Designing a minibinder against the archaeal CRISPR system Cms protein Csm2

The target is Csm2, with the sequence: MDRRNIVEKIKKDLPDILAGDSKKLVEDAEDLGELLGKEKREGGTGMTTSQIRNIFSEVKKMEFDKYKIELLRPKLAYTAGRHREVLPLQEVLDEAIKEIDDDEGKFDRFKDFFEAIVAYHRKWGKD

The starting binder has the sequence: NSKGLTPEEEIEQFLKVNKSIREVIEIAKGKGLEALVDFLQYLLERRDEAIEDLKKADEEGKKRIRLKIKHIDELFEEVKKEAEKDLQ

The predicted pose of the binder on its target:
């Protein structure tokens, strides 16, 4: 599945993932983690372990606050503009944040999804 | 208010930070840091809106607006620190 198709499939699955579909959560996190972690010559974007962990560490410690979560969207866009290898992650997370809206349960599952992406990325990513 | 400031003094303190953000934007423009410029302009716009809302709000609304400004300022400082080498 090419890069564009992977991202578009995951975006379509996000409502189900954030509603609690754990099978889609794990399967899509595996696909995205691989895409981000593989080197460009292997069809990935080459996002490093440090890059993804730095972003995740900020999200993991956040409490549910709608305004602060909304500010993640422009911050992620800034990060992807500076580091193009982040772009598939930014596209998926941007759509996921829109799906959270004001729903704390969806924010919890958003963090679970992101954590799974980080875990699968570790299989591929380099420091 | 939170520091014994009059409402006018509080607004003035917030506006000093806006000036600081604009100064960083000008540096970023001079260095061609397009993504940083776009992000900082976004933050400045949100901050300007919040300051204007603060002037009109009742006390309960002011608490929410001050929290928004606090989140904006924390994010500005975080990104400025991340971009420190690029801004030199």
């Amino acid at each position: 599945m090419d890069r564009r198709n992977i991202v578009e499939k995951i975006k379509k699955d996000l409502p189900d993932i954030l509603a609690g579909d754990s099978k889609k959560l794990v399967e899509d996190a595996e696909d995205l983690g691989e895409l981000l972690g593989k080197e460009k010559r292997e069809g990935g974007t080459g996002m490093t372990t440090s890059q993804i962990r730095n972003i995740f560490s900020e999200v993991k410690k956040m409490e549910f606050d709608k305004y602060k979560i909304e500010l993640l969207r422009p911050k992620l866009a800034y990060t992807a503009g500076r580091h193009r290898e982040v772009l598939p992650l930014q596209e998926v997370l941007d759509e996921a944040i829109k799906e959270i809206d004001d729903d704390e349960g969806k924010f919890d599952r958003f963090k679970d999804f992101f954590e799974a992406i980080v875990a699968y990325h570790r299989k591929w990513g380099k420091d | 208010n939170s520091k014994g400031l009059t409402p006018e003094e509080e607004i003035e303190q917030f506006l000093k930070v806006n000036k600081s953000i604009r100064e960083v934007i000008e540096i970023a423009k001079g260095k061609g840091l397009e993504a940083l410029v776009d992000f900082l302009q976004y933050l400045l716009e949100r901050r300007d809106e919040a300051i204007e809302d603060l002037k009109k709000a009742d006390e309960e609304g002011k608490k929410r607006i001050r929290l928004k400004i606090k989140h904006i300022d924390e994010l500005f400082e975080e990104v400025k620190k991340e971009a420190e080498k690029d801004l030199q």

None of these binders has been made or tested, so all structures and outcomes are computed rather than measured.

The first candidate is Lys68→Leu/Ala83→Leu, both in the binder's third helix. Lys68 rests against target Tyr67, while Ala83 only grazes target Tyr78 and Arg82. If the binder takes on this pair, its engagement with the target is predicted to be severely impaired. The model finds no reliable placement for it, so there are no new contacts to inspect, and neither mutation can be blamed alone. The starting design remains the reference, the best design so far.

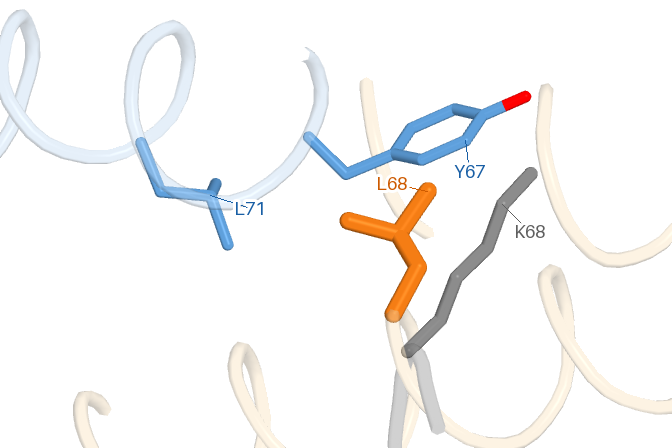
Lys68→Leu near target Tyr67 and Leu71, with the old side chain in gray, the new one in orange and target residues in blue. The close-ups each come from a single predicted structure, whose polar contacts are dashed; a bond that most other predictions lack is treated as absent in the text.

Lys68→His changes only the binder lysine that lies against target Tyr67. This variant, modelled in complex with the target, is seemingly a weaker binder and is dropped. The histidine still meets Tyr67, as binder Arg64 now does, and contact with target Leu71 passes from binder Leu75 to Ile72. The long, flexible lysine may fit the tyrosine ring better than a rigid imidazole does.

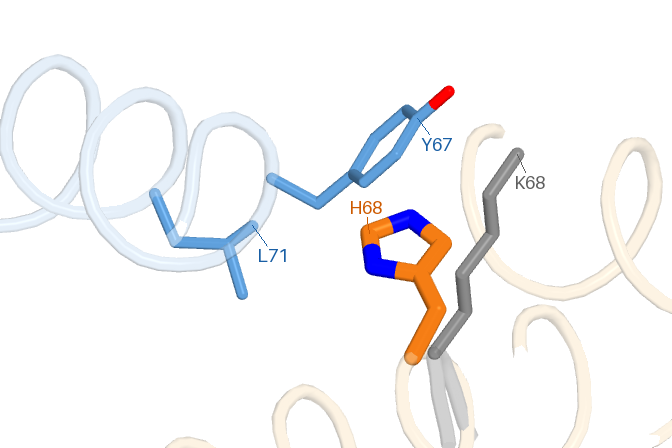
Lys68→His beside target Tyr67 and Leu71.

Ala35→Pro/Phe39→Ile alters the binder's second helix, where Ala35 touches target Tyr78 and Gly81, and Phe39 covers target Pro74, Lys75 and Tyr78. When you put both into the binder, predicted affinity rises, and this candidate becomes the reference. Pro35 keeps the alanine's partners and adds target Arg82, while Ile39 retains Pro74 and Tyr78. Binder residues 39, 79 and 82 lose their contacts with target Lys75, and binder Leu75 leaves target Leu71. A better nonpolar fit around Tyr78 may outweigh those losses, though the credit cannot be divided between the mutations.

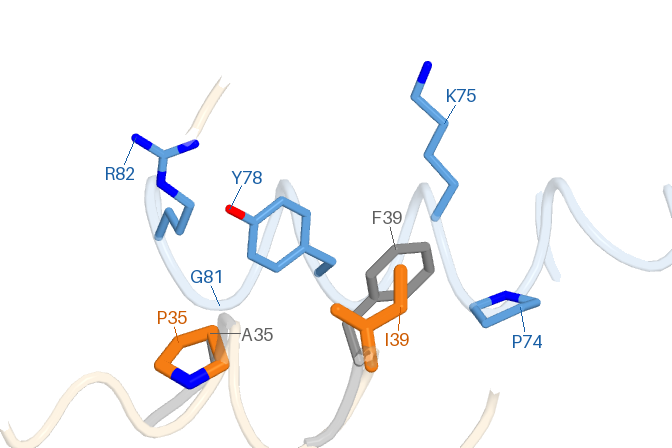
Ala35→Pro/Phe39→Ile with target Pro74, Lys75, Tyr78, Gly81 and Arg82.

Ile72→Ala shortens a third-helix side chain that leans on target Tyr67. With this mutation, engagement is expected to be impaired, and the reference keeps its isoleucine. Alanine makes only glancing contact with target Tyr67 and Leu71, which suggests that a methyl group is too small to cover this hydrophobic patch.

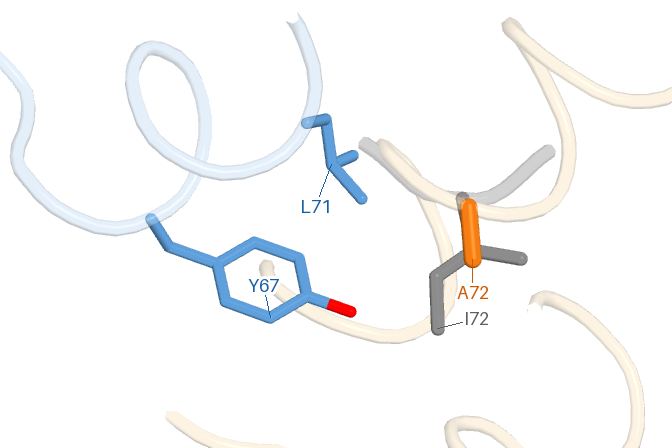
Ile72→Ala opposite target Tyr67 and Leu71.

Ala50→Leu enlarges a second-helix residue that has no consistent contact with the target. The modelled variant is seemingly a stronger binder, and Leu50 is carried forward. The leucine just brushes target Tyr67, too little to explain the gain. It might help by steadying the binder's own helices.

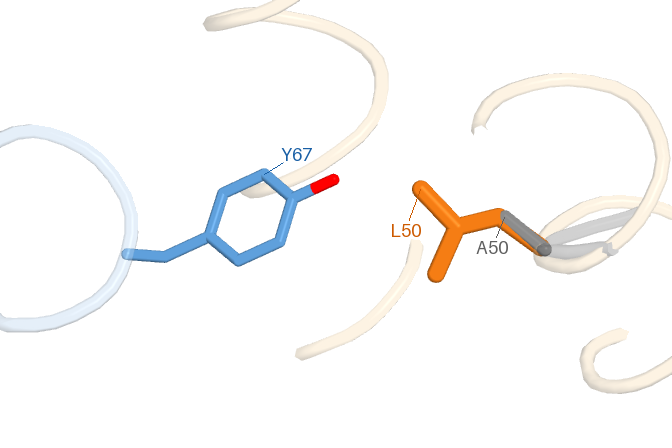
Ala50→Leu with target Tyr67.

Leu43→Glu places a charge in the second helix, where the leucine lightly touches target Leu71. When you put it into the binder, predicted affinity falls sharply, so Leu43 stays. No dependable bound arrangement emerges. Although the leucine contributes little direct contact, it may support the packing behind the interface, where a carboxylate would be costly to bury.

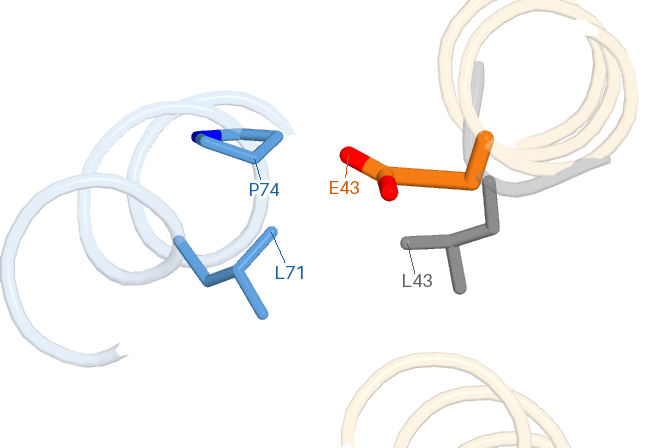
Leu43→Glu laid onto the reference's pose, near target Leu71 and Pro74.

Glu59→Pro changes a third-helix residue with no lasting partner on the target. If the binder takes it on, predicted engagement will likely be preserved, and the reference is unchanged. The proline also stays clear of the target, which probably accounts for the neutral result. Binder Glu82 regains its salt bridge to target Lys75 without evident benefit.

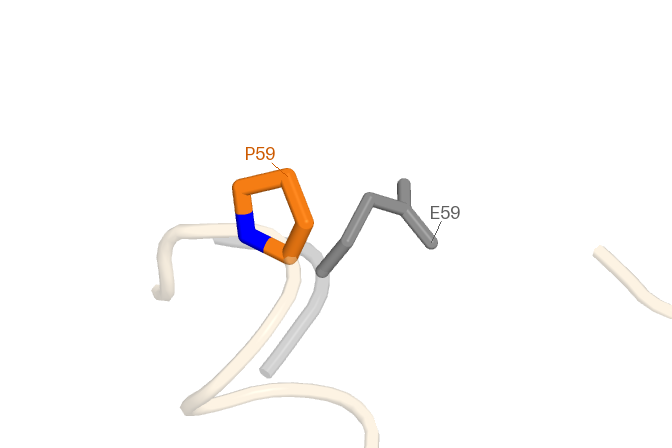
Glu59→Pro, with no target residue close enough to be drawn.

His71→Arg/Val79→Asp changes both ends of a stretch of the third helix. His71 hydrogen-bonds to target Asp65 and sits against target Tyr67 and Lys68, while Val79 contacts target Tyr78. Modelled with the target, the variant appears to be a far weaker binder and is set aside. Its position on the target cannot be assigned with confidence. Arginine may fit the histidine's site poorly, or aspartate may spoil a nonpolar contact; this candidate cannot separate the two.

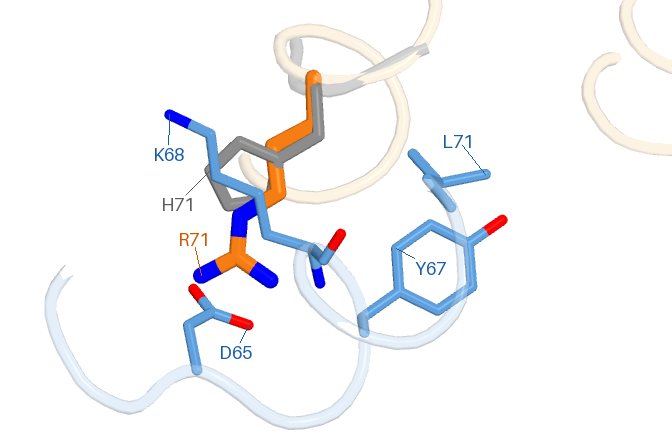
His71→Arg laid onto the reference's pose, with target Asp65, Tyr67, Lys68 and Leu71.

Arg46→Lys swaps one basic residue for another in the second helix, at the fringe of target Tyr67. When you make this swap, predicted affinity holds, and the reference keeps Arg46. Lysine has the same faint contact, so the arginine's guanidinium group seems to do nothing special here.

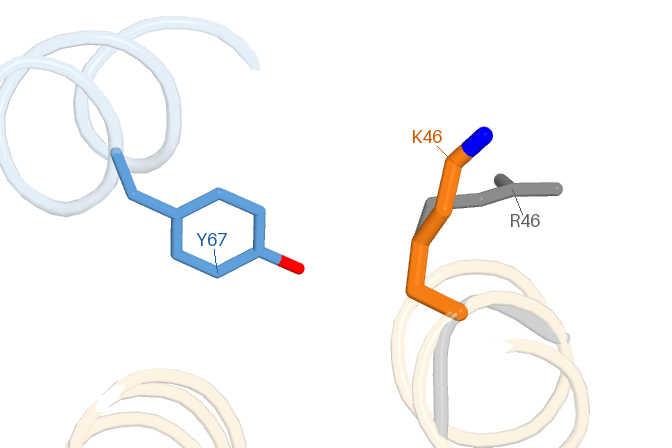
Arg46→Lys near target Tyr67.

Leu43→Met/Glu78→Lys involves both interface helices. Leu43 grazes target Leu71, and Glu78 forms a salt bridge with target Lys75 while lying near the like-charged target Glu58. If the binder takes on both mutations, engagement is predicted to be greatly impaired, and neither is kept. Met43 has no stable target contact, but Lys78 pairs with Glu58, binder Glu82 picks up Lys75, and binder Ile72 and Leu75 reach Leu71. These favorable-looking contacts do not explain the loss, which could come from either mutation.

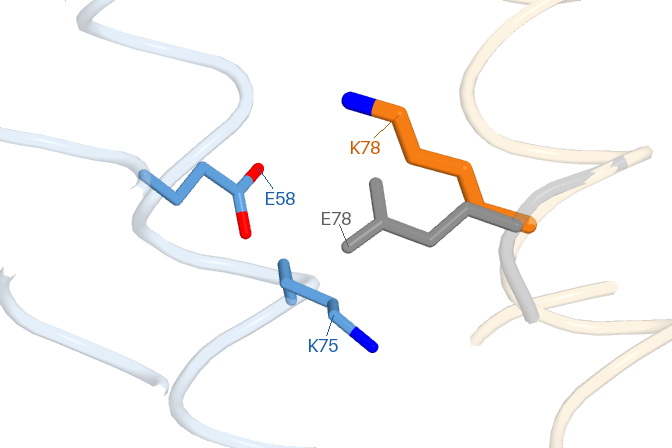
Glu78→Lys with target Glu58 and Lys75.

Leu36→Arg replaces a second-helix leucine that presses on target Tyr78. The variant, as modelled, is seemingly a much weaker binder and goes no further. It settles into no convincing complex. The likely cause is that a charged side chain disrupts the hydrophobic surface that receives the tyrosine ring.

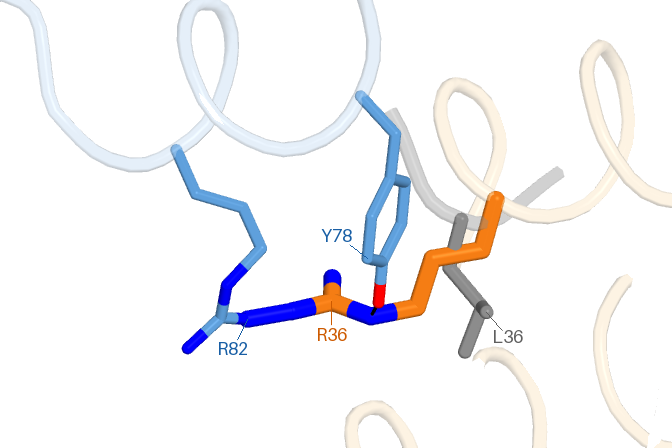
Leu36→Arg beside target Tyr78 and Arg82.

Val79→Arg changes the valine that meets target Tyr78 from the third helix. When you put it into the binder, computed affinity drops steeply, and Val79 is retained. The model gives no trustworthy pose. Arginine is probably too large or too polar here, and the earlier candidate containing Asp79 is consistent with a site that tolerates charge poorly.

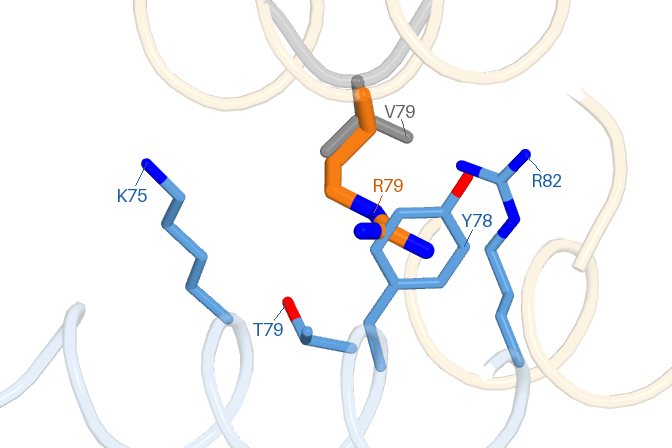
Val79→Arg laid onto the reference's pose, with target Lys75, Tyr78, Thr79 and Arg82.

Arg46→Gln/Leu75→Tyr alters the arginine that skims target Tyr67 and a third-helix leucine lying along target Lys75. With this pair, engagement is expected to be badly impaired, and the reference stands. Gln46 keeps the marginal contact. Tyr75 touches target Leu71 and Lys75 and hydrogen-bonds to the latter's backbone, while binder His71 loses Tyr67. The bulky ring may shift the helix despite its new hydrogen bond, though removing the charge at binder position 46 could also matter.

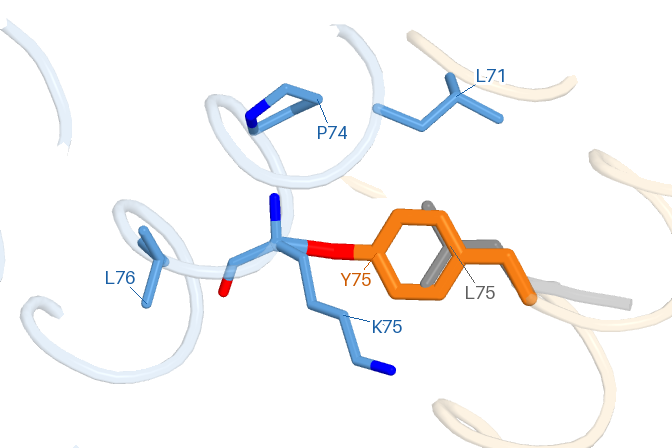
Leu75→Tyr among target Leu71, Pro74, Lys75 and Leu76.

Ile39→Leu moves the branch point of the second-helix side chain facing target Pro74 and Tyr78. In the modelled complex, this variant is seemingly no different as a binder, so Ile39 stays. Leucine keeps both partners, and binder Val79 and Glu82 recover their contacts with target Lys75. Either aliphatic shape appears to fill this site adequately.

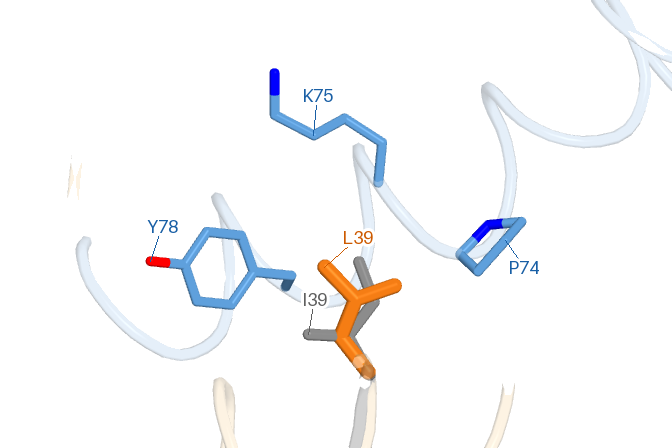
Ile39→Leu facing target Pro74, Lys75 and Tyr78.

Ala83→Asp adds an acid late in the third helix, where alanine scarcely reaches target Tyr78. When you put it into the binder, predicted affinity rises, making this candidate the reference. Asp83 hydrogen-bonds to Tyr78 and lies against target Arg82, forming a salt bridge with it as binder Asp86 loses its own. Binder Val79 gains a backbone hydrogen bond with Tyr78, and binder Glu82 now contacts Tyr78 and Arg82. The gain plausibly comes from a short carboxylate placed to serve both the tyrosine hydroxyl and the arginine's charge.

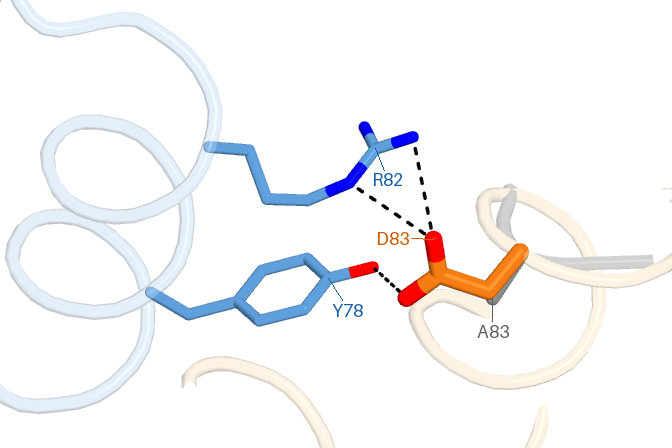
Ala83→Asp with target Tyr78 and Arg82.

Pro35→Val replaces the second-helix proline that sits against target Tyr78, Gly81 and Arg82. If the binder takes on valine, engagement is predicted to be impaired, so the proline remains. Val35 still touches Tyr78 and Gly81 but misses Arg82, as the original alanine did. Proline's advantage may lie in that extra contact or in its more rigid backbone.

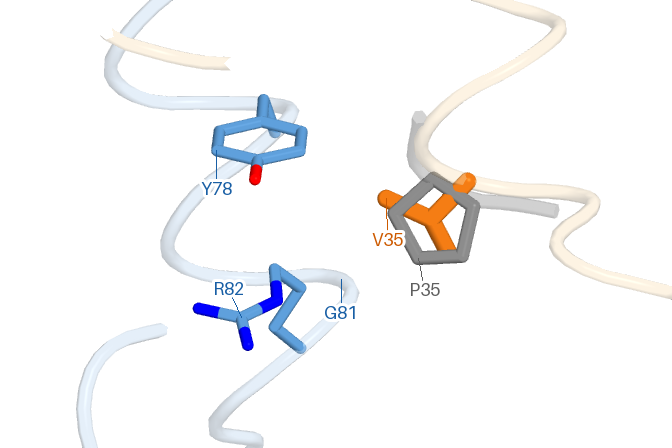
Pro35→Val near target Tyr78, Gly81 and Arg82.

Leu36→Glu puts an acid in place of the second-helix leucine bearing on target Tyr78. The modelled variant looks like a far weaker binder and is discarded. Glu36 touches target Tyr78 and Gly81, but its surroundings rearrange: binder Pro35 loses its contacts, binder Ile39 reaches target Ala77, and binder Leu33 and the like-charged Lys31 approach target Arg82. Since both charges fare badly at position 36, the site probably needs a hydrophobic side chain.

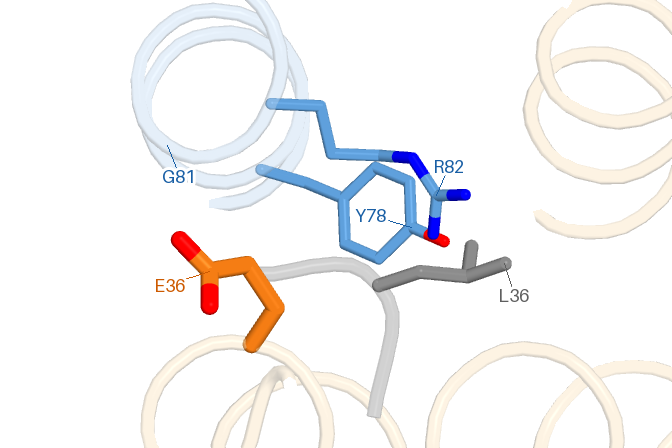
Leu36→Glu with the old binder laid onto the new pose, near target Tyr78, Gly81 and Arg82.

Ile72→Leu reshapes the third-helix side chain resting on target Tyr67. When you introduce it, predicted affinity holds, and the reference is unchanged. Leu72 contacts target Leu71 as well as Tyr67, and binder Tyr42 also reaches Leu71. Taken with the alanine result, this suggests that nonpolar bulk matters here more than exact branching.

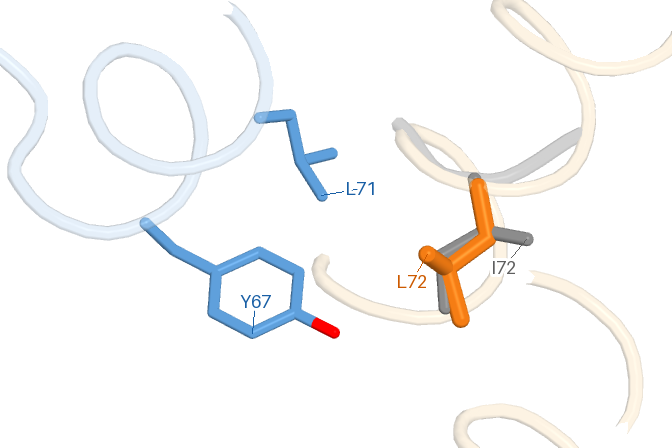
Ile72→Leu opposite target Tyr67 and Leu71.

The best design overall carries Ala35→Pro/Phe39→Ile/Ala50→Leu/Ala83→Asp. It is predicted to bind far better than the starting design, and its interface is modelled with confidence.

Its sequence is: NSKGLTPEEEIEQFLKVNKSIREVIEIAKGKGLEPLVDILQYLLERRDELIEDLKKADEEGKKRIRLKIKHIDELFEEVKKEDEKDLQ

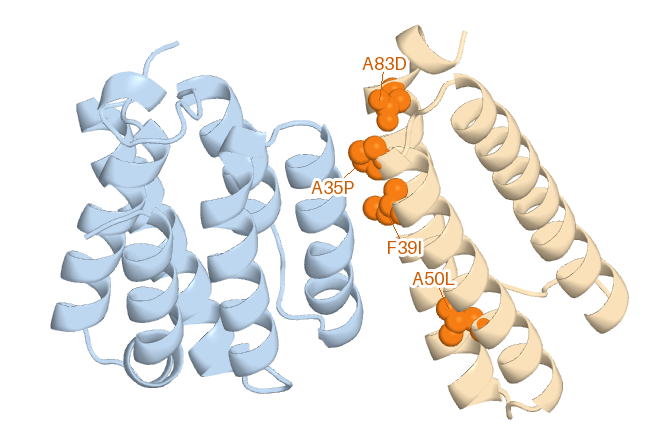
The whole final complex, with the target in pale blue, the binder in pale orange and the side chains that differ from the start as orange spheres.

The predictions favor a binder whose second and third helices surround target Tyr78 with nonpolar side chains: proline at 35, leucine at 36, isoleucine or leucine at 39 and valine at 79. Beside them, aspartate at 83 hydrogen-bonds to that tyrosine and joins binder Glu82 in pairing with target Arg82. In the middle of the interface, binder Tyr42 covers target Pro74, and binder Leu75 and Glu78 hold target Lys75. Around target Tyr67, the models favor lysine at binder position 68 and isoleucine or leucine at 72, with binder His71 hydrogen-bonded to target Asp65. Leucines at binder positions 43 and 50 are also favored despite little direct contact.

The predictions argue against charge at binder positions 36 and 79, an acid at 43, valine at 35, histidine at 68 and shrinking 72 to alanine. Tyrosine at 75 and lysine at 78 also call for caution: each appears only in a double mutant, but both candidates are predicted to bind much more weakly despite a new hydrogen bond or salt bridge.